A nanobody against a YfiR family protein from Fulvivirga

How does a small protein grip a surface that is both oily and charged? Our target, a YfiR family protein from Fulvivirga, posed that problem with a site where aromatic and aliphatic side chains lay among lysines. Covering hydrophobic surface releases ordered water, but burying a charge without a partner costs energy.

The target sequence was: MNRRCKYVLAFTILLLAQHHVRAQESSYNELQAIYIYNFAKYTSWPQQFDTFTIAIFDDAEMHKVISQKLADKTIKGKPIDVKLIYSVTEADGHQLIYLNNKHSRTLTEVLNNYRQQNILIVTENDLIKKGAMISFLVIGNKLRFKINPAALKDKELTASEGLLSLALN

The starting nanobody was: QVQLVESGGGLVQPGGSLRLSCVASGFTISDYDMNWFRQAPGKEREFVAGVLQFGGEIYYADSVKGRFTVSRDDAKNTVYLQMNSLKPEDTGVYYCKRDGNFETGDLWGQGTQVTVSS

Modelled complex:
């Protein structure tokens, strides 16, 4: 067998695997963006807002994906603003904060800074038992989520029964 | 075939009324959030009113509150927009939109022209 054929085939397989992984990650982030949009639509805030503001903590790729996916959408008839933030205090006055899997330890700081504010806390890792209100998880290659209705209620937020029916127990 | 078809637009005098209909085909409207948008000449499309899938919550743009009423009839697979006390500023093409959900994208109708003129 020709040595050049072996190396060309192996290199081609590596390139295809690399492209497959990147495409899968983009699809996953896009799916999370769609879910976050629906979490926002089906959660009720006690105060009215002029702009629905989403804080993305230290995740430039997710900020880009959400911004593109939600560009012409509204939440409860209001425009959406997606902010990339690098400090928890920058989420003041925002309706939702997203913490990716690299920033799970930031949850405690968010909870401490926003004890009296109506902010929906969404985490990529399952942090429901640590005070997250909605957490993603992957089961059998499917994106799922958990909701803690008591944590929502403590912040004067309410999820619709329809949204609750889609969450894992 | 999946589509939305708006009807009921027309020419009306200021202070008049119109009722728009949006008939959905190929899907069930109660499975989705349904919205009305409008576009005046030379302007961007703007939100008018909507009804959420779960719970049926209804939202209006500030400019139409108290004058417009959105409703849906699941048996007819139709969304309505009752427009009362019409103003020249309400002139435009009115679009029905099925909002994207967890697994589907947005769907727009073709629009119906509303002209409010004396």
């Amino acid at each position: 067998m020709n040595r050049r054929c072996k190396y060309v085939l192996a290199f081609t397989i590596l390139l295809l695997a690399q492209h497959h992984v990147r495409a899968q990650e983009s699809s996953y982030n896009e799916l999370q963006a769609i879910y976050i949009y629906n979490f926002a639509k089906y959660t009720s805030w006690p105060q009215q807002f002029d702009t629905f503001t989403i804080a993305i903590f230290d995740d430039a790729e997710m900020h880009k994906v959400i911004s593109q996916k939600l560009a012409d959408k509204t939440i409860k008839g209001k425009p959406i603003d997606v902010k990339l933030i690098y400090s928890v205090t920058e989420a003041d006055g925002h309706q939702l904060i997203y913490l990716n899997n690299k920033h799970s330890r930031t949850l405690t700081e968010v909870l401490n800074n926003y004890r009296q504010q109506n902010i929906l806390i969404v985490t990529e890792n399952d942090l429901i038992k640590k005070g997250a209100m909605i957490s993603f998880l992957v089961i059998g290659n499917k994106l799922r989520f958990k909701i803690n209705p008591a944590a929502l209620k403590d912040k004067e937020l309410t999820a619709s029964e329809g949204l609750l029916s889609l969450a894992l127990n | 075939q999946v589509q939305l078809v708006e009807s009921g637009g027309g020419l009306v005098q200021p202070g008049g009324s119109l009722r728009l209909s949006c008939v959905a085909s190929g899907f069930t409207i109660s499975d989705y959030d349904m919205n009305w948008f409008r576009q005046a000449p030379g302007k961007e499309r703007e939100f008018v009113a909507g009804v959420l899938q779960f719970g049926g919550e209804i939202y209006y743009a500030d400019s139409v509150k108290g004058r417009f009423t959105v409703s849906r009839d699941d048996a007819k697979n139709t969304v309505y927009l009752q427009m009362n006390s019409l103003k020249p500023e309400d002139t435009g093409v009115y679009y029905c939109k099925r909002d994207g959900n967890f697994e589907t994208g947005d769907l727009w109708g073709q629009g119906t022209q509303v002209t409010v003129s004396s």

We number each chain sequentially, without an antibody numbering scheme, and every mutation belongs to the nanobody. All the structures and effects here were predicted by computation, and none was checked at the bench. Each variant was built on the running best, initially the starting nanobody, and compared with it.

We began with F54→V, Y59→W and D99→M. In CDR2, F54 had rested on target Y42, G162 and L166, and Y59 on target K76. In CDR3, D99 had formed a salt bridge with target K41 and a hydrogen bond with target Y37. The combination was predicted to be strongly deleterious, and no reliable binding pose emerged. Losing an aromatic ring and a charge pair together could explain that, though we could not apportion the blame.

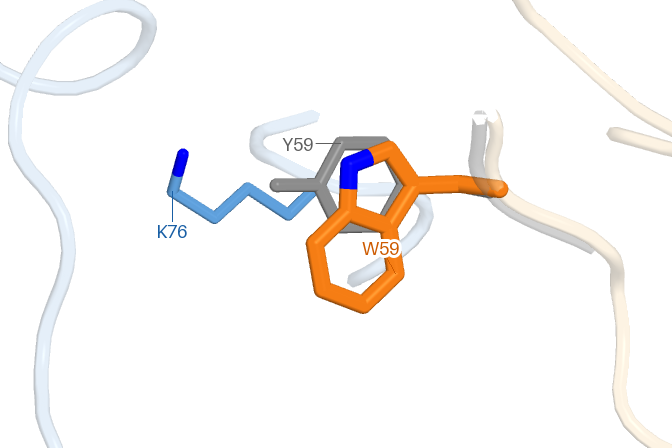
Y59→W near target K76, laid onto the earlier pose, with the old side chain gray, the new one orange and target residues blue. Dashes in these pictures mark polar contacts in a single prediction; some don't hold up in repeat predictions, and the text doesn't count them.

Next came E57→Y, at a CDR2 residue that had only grazed target S44 and K76, together with D99→E, at the partner of target Y37 and K41. This too was predicted to be strongly deleterious, with no dependable pose. Glutamate kept the charge at 99, so either its extra length or the tyrosine at 57 presumably fitted poorly.

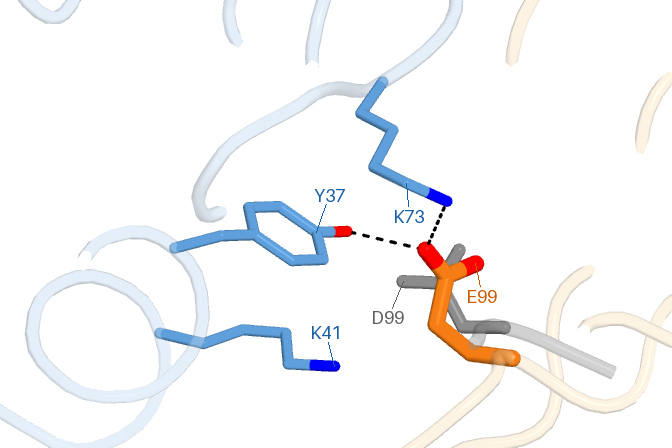
D99→E with target Y37, K41 and K73.

Another variant paired Y59→I with G100→Q. The tyrosine had leaned on target K76, while the CDR3 glycine had scarcely reached target N38 and K41. The pair was predicted to be beneficial and became the running best. Isoleucine still lay against K76, and glutamine reached target I34 and K73, hydrogen bonding to the latter, with a backbone hydrogen bond to K41 as well. Nanobody Q53 also gained a hydrogen bond to target Y42, while D33 lost one. Filling the space beside the glycine plausibly helped, although both mutations had arrived together.

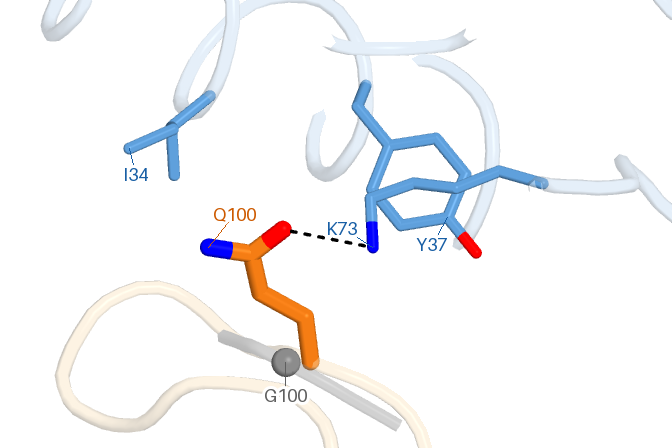
G100→Q with target I34, Y37 and K73.

Then came D99→A alone, at the aspartate that now lay against target Y37, hydrogen bonded to it and paired with target K41. The prediction was strongly deleterious, and the model could no longer place the nanobody with confidence. Here the cause was a single side chain. Alanine can neither balance a lysine nor accept a side-chain hydrogen bond, which suggested that these interactions anchored the loop.

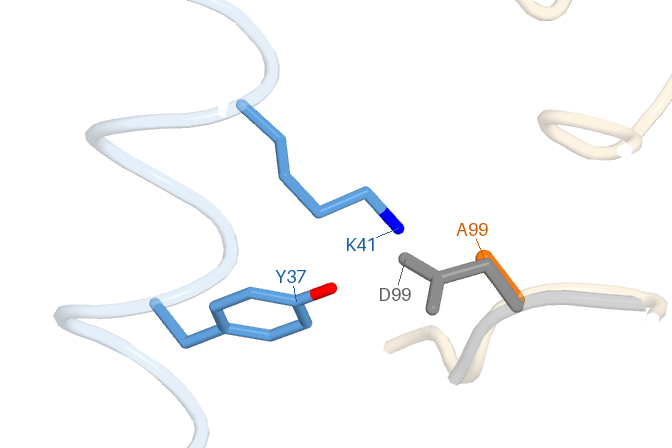
D99→A, laid onto the earlier pose, with target Y37 and K41.

What about F54→W with F102→Y? F54 had been touching target Y42 and S160, and F102, in CDR3, had nestled among target Y35, N38, F39, Y42, F145, L163 and L166. These mutations were predicted to be strongly deleterious, leaving no credible pose. A larger ring at 54 may have crowded the site, or a hydroxyl at 102 may have been unwelcome in that largely nonpolar pocket.

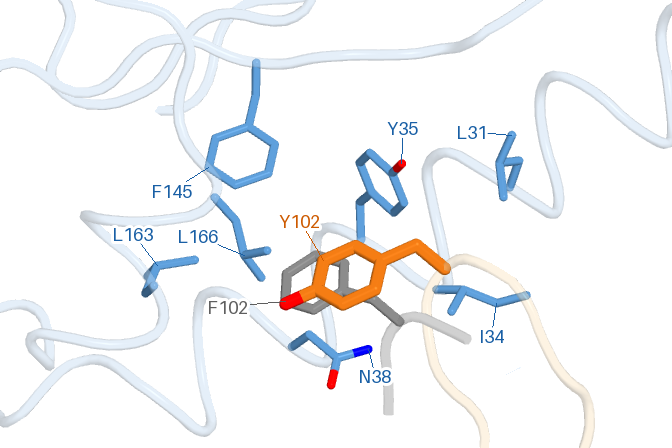
F102→Y with target L31, I34, Y35, N38, F145, L163 and L166.

The following variant combined Q53→A with two reversions, I59→Y and Q100→G. Q53, in CDR2, had hydrogen bonded to target Y42, I59 had touched target K76, and Q100 had met target I34, K41 and K73. The set was predicted to be deleterious. Alanine hardly reached Y42, tyrosine rested on K76 again, and glycine retained only the backbone bond to K41. Losing the contacts of either glutamine could have accounted for the decline.

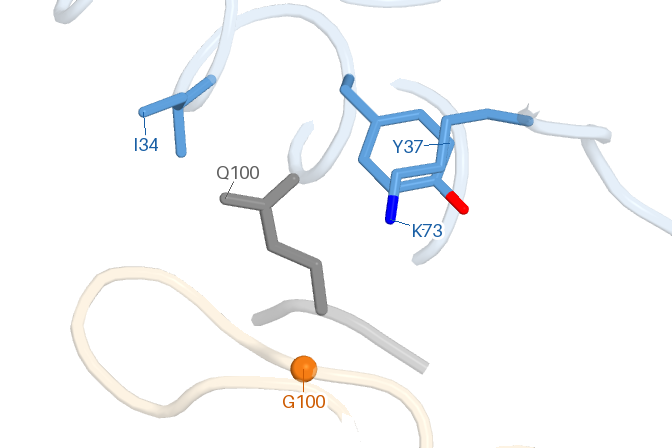
Q100→G with target I34, Y37 and K73.

The same reversions, I59→Y and Q100→G, at the residues contacting target K76 and target I34, K41 and K73, were then combined with Y32→A. That CDR1 tyrosine had made no lasting contact with the target. This variant was predicted to be strongly beneficial, and it took over as the running best.

Alanine made no lasting contact either. But its neighbor D33 now lay against target Y42 and hydrogen bonded to it, nanobody L52 met target K41, and Y59 added a hydrogen bond to K76. G100 kept the backbone bond to K41. Since this design differed from the start only by Y32→A, that mutation earned the credit for the gain over the start. Perhaps removing the ring let the surrounding loops settle closer.

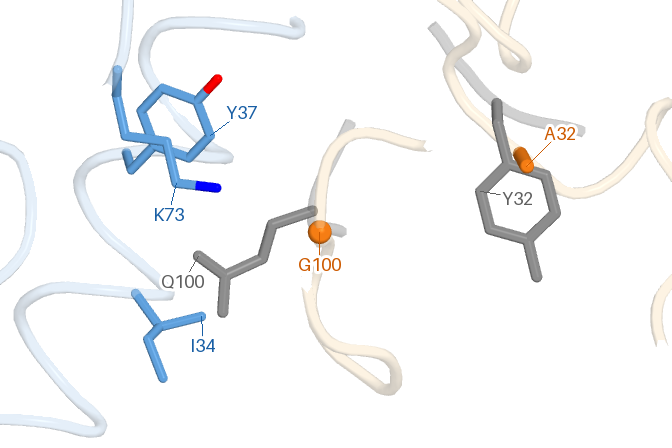
Q100→G and Y32→A, with target I34, Y37 and K73.

We then saw A32→Y, at that noncontacting position, alongside Q53→R, at the hydrogen-bond partner of target Y42. A strongly deleterious effect was predicted. Neither new residue held on to the target, and nanobody D33, L52 and G100 each lost a contact with target K41. The returning ring may have unsettled the loops, and arginine added positive charge near a lysine-rich surface.

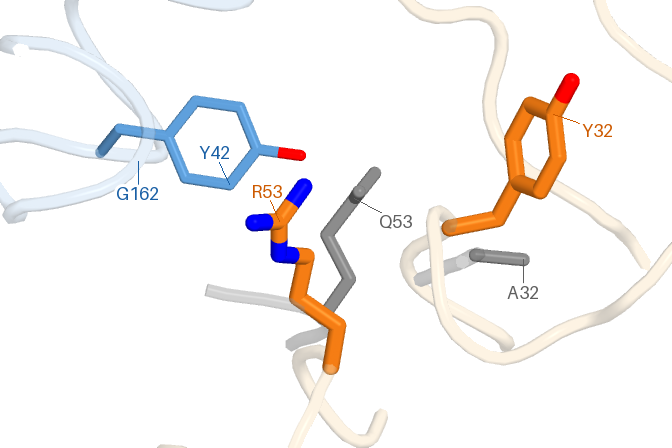
Q53→R and A32→Y, with target Y42 and G162.

S30→R and A32→Y in CDR1 came with E103→Q in CDR3, all at positions without a persistent target contact. The trio was predicted to be strongly deleterious and gave no trustworthy pose. Direct contacts did not explain this, though the variant both restored the ring at 32 and made the nanobody more positive.

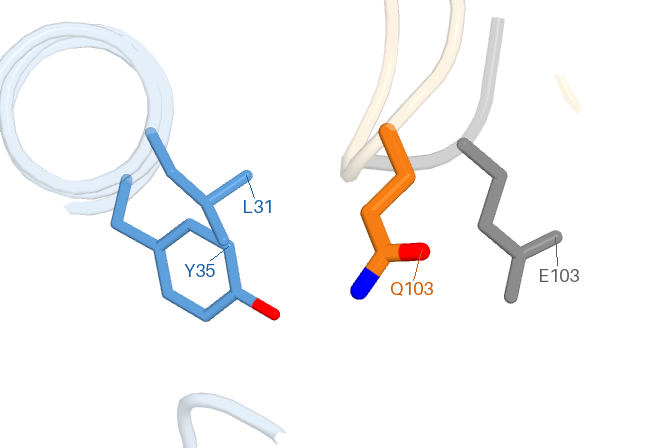
E103→Q with target L31 and Y35.

G100→Q then appeared by itself, replacing a glycine whose only hold was the backbone hydrogen bond to target K41. It was predicted to be beneficial, so the running best now carried both A32 and Q100. Glutamine preserved that bond and lay against target I34 and Y37. Its earlier hydrogen bond to target K73 was absent, so the extra surface it covered seemed the likelier source of the gain.

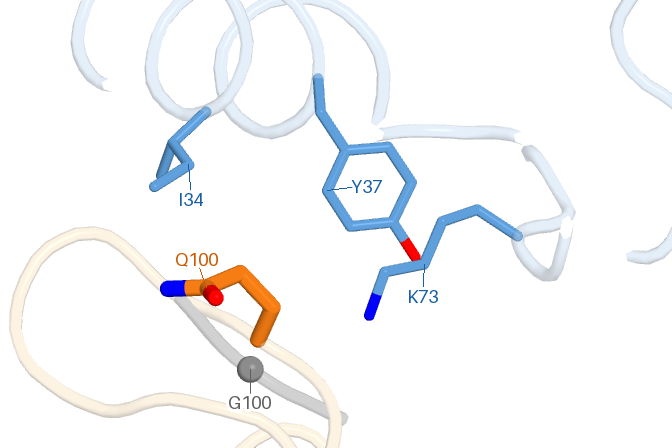
G100→Q with target I34, Y37 and K73.

Next were D33→E, F54→Y and F102→E. D33 had paired with target K41 and bonded to target Y42, F54 had covered target Y42, G162 and L166, and F102 had filled the pocket around target F39 and F145. The predicted effect was strongly deleterious, with no convincing pose. A carboxylate in a hydrophobic pocket was the obvious suspect, but it was not tested separately.

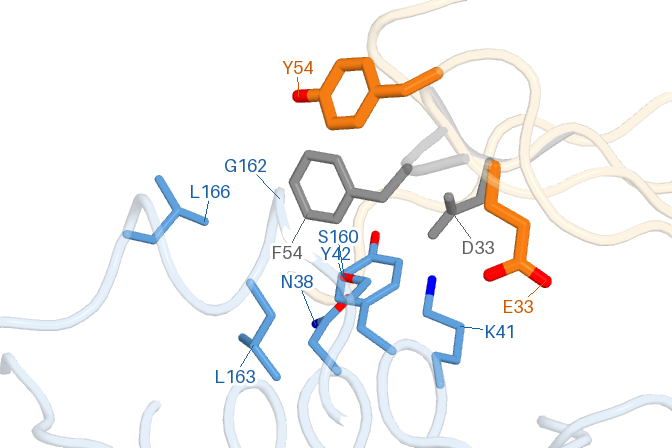
F54→Y and D33→E, laid onto the earlier pose, with target N38, K41, Y42, S160, G162, L163 and L166.

Another set comprised L52→V, F54→H and F102→Y. L52, in CDR2, had touched target K41 and Y42, while the phenylalanines had occupied the patch at target G162 and the adjoining pocket. Together they were predicted to be strongly deleterious. Valine reached only Y42, histidine made no stable contact, and tyrosine lost target F39, F145 and L163. Shorter or more polar side chains apparently covered this surface less well.

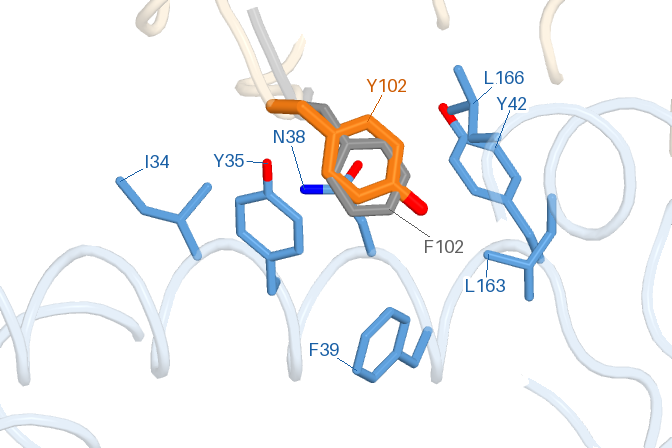
F102→Y with target I34, Y35, N38, F39, Y42, L163 and L166.

E57→D shortened a side chain that by now formed a salt bridge with target K76. The mutation was predicted to be neutral and was not kept. Aspartate lost the bridge and merely brushed target S44, suggesting that this charge pair contributed little, as is common where water can reach both partners.

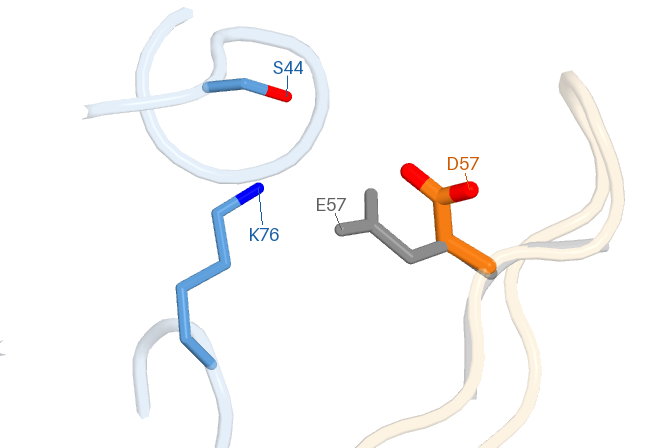
E57→D with target S44 and K76.

D33→L, Q53→L and Y59→R replaced a network of polar contacts: D33 with target K41 and Y42, Q53 with Y42, and Y59 with target K76. The result was predicted to be strongly deleterious, and the nanobody adopted a different pose. L33 lay on target Y42, G162 and L166, with a backbone bond to Y42, while L53 met target N38 and R59 met L166. The original polar contacts had probably helped to set the orientation.

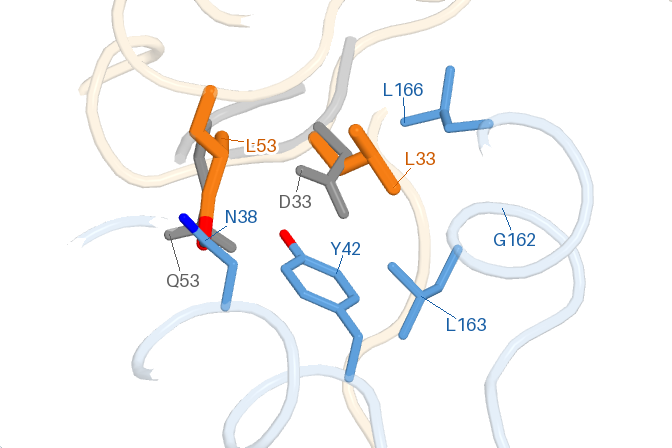
D33→L and Q53→L, with the old binder laid onto the new pose, beside target N38, Y42, G162, L163 and L166.

In CDR3, N101→I accompanied F102→L. The asparagine had only skimmed target I34, N38, K41 and Y42, next to the phenylalanine in its pocket. This pair was predicted to be strongly deleterious. Isoleucine gained contact with N38 and Y42, but leucine kept only target Y35, F145 and L166, and nanobody Q53 lost its side-chain hold on Y42. Hydrophobicity alone seemed insufficient without the breadth of the ring.

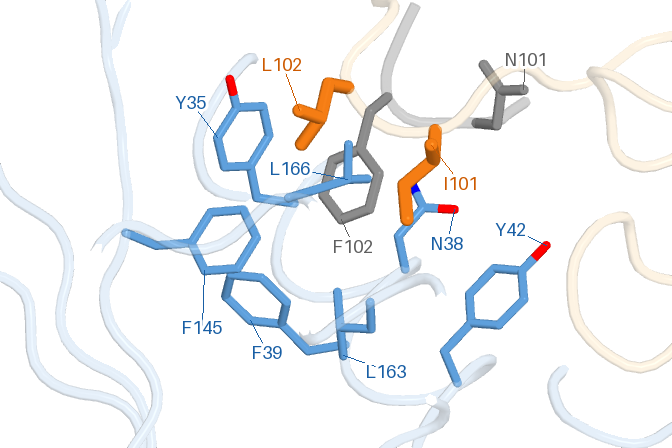
F102→L and N101→I, with target Y35, N38, F39, Y42, F145, L163 and L166.

The same positions, one at the rim of the target pocket and one inside it, also received N101→T and F102→N. Again the prediction was strongly deleterious, this time without a reliable pose. A small polar amide would probably have left the pocket poorly filled, although threonine may have contributed.

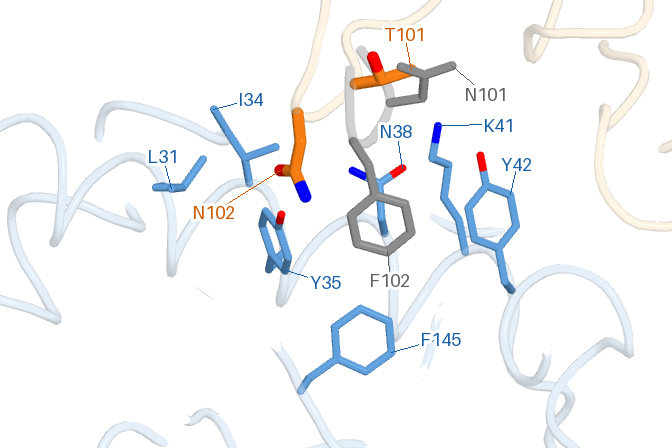
F102→N and N101→T, laid onto the earlier pose, with target L31, I34, Y35, N38, K41, Y42 and F145.

The best design overall therefore carried just Y32→A and G100→Q. It was predicted to be far better than the start, and its interface was modelled with confidence.

Its sequence was: QVQLVESGGGLVQPGGSLRLSCVASGFTISDADMNWFRQAPGKEREFVAGVLQFGGEIYYADSVKGRFTVSRDDAKNTVYLQMNSLKPEDTGVYYCKRDQNFETGDLWGQGTQVTVSS

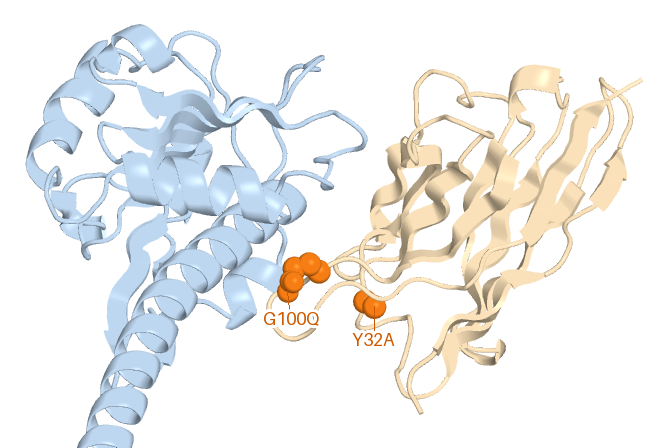
The final complex, with the target pale blue, the nanobody pale orange and the side chains that differ from the start as orange spheres.

So what did this target want? The predictions favored an aspartate at nanobody position 99, paired with target K41 and K73 and bonded to target Y37. They favored phenylalanine at 102, in the pocket lined by target Y35, F39, F145, L163 and L166, and at 54, over target Y42, G162 and L166. Every variant replacing either ring fared much worse, though neither was changed alone. Around these, the favored design had D33, L52 and Q53 gathered at target Y42, Y59 against target K76, a glutamine at 100 covering target I34 and Y37, and a small alanine at 32. Either acidic residue served at 57.

The clearest things to avoid were losing the carboxylate at 99 and keeping the bulky tyrosine at 32. More tentatively, the predictions argued against resizing the two phenylalanines or making them polar, and against adding positive charge opposite the target's lysines.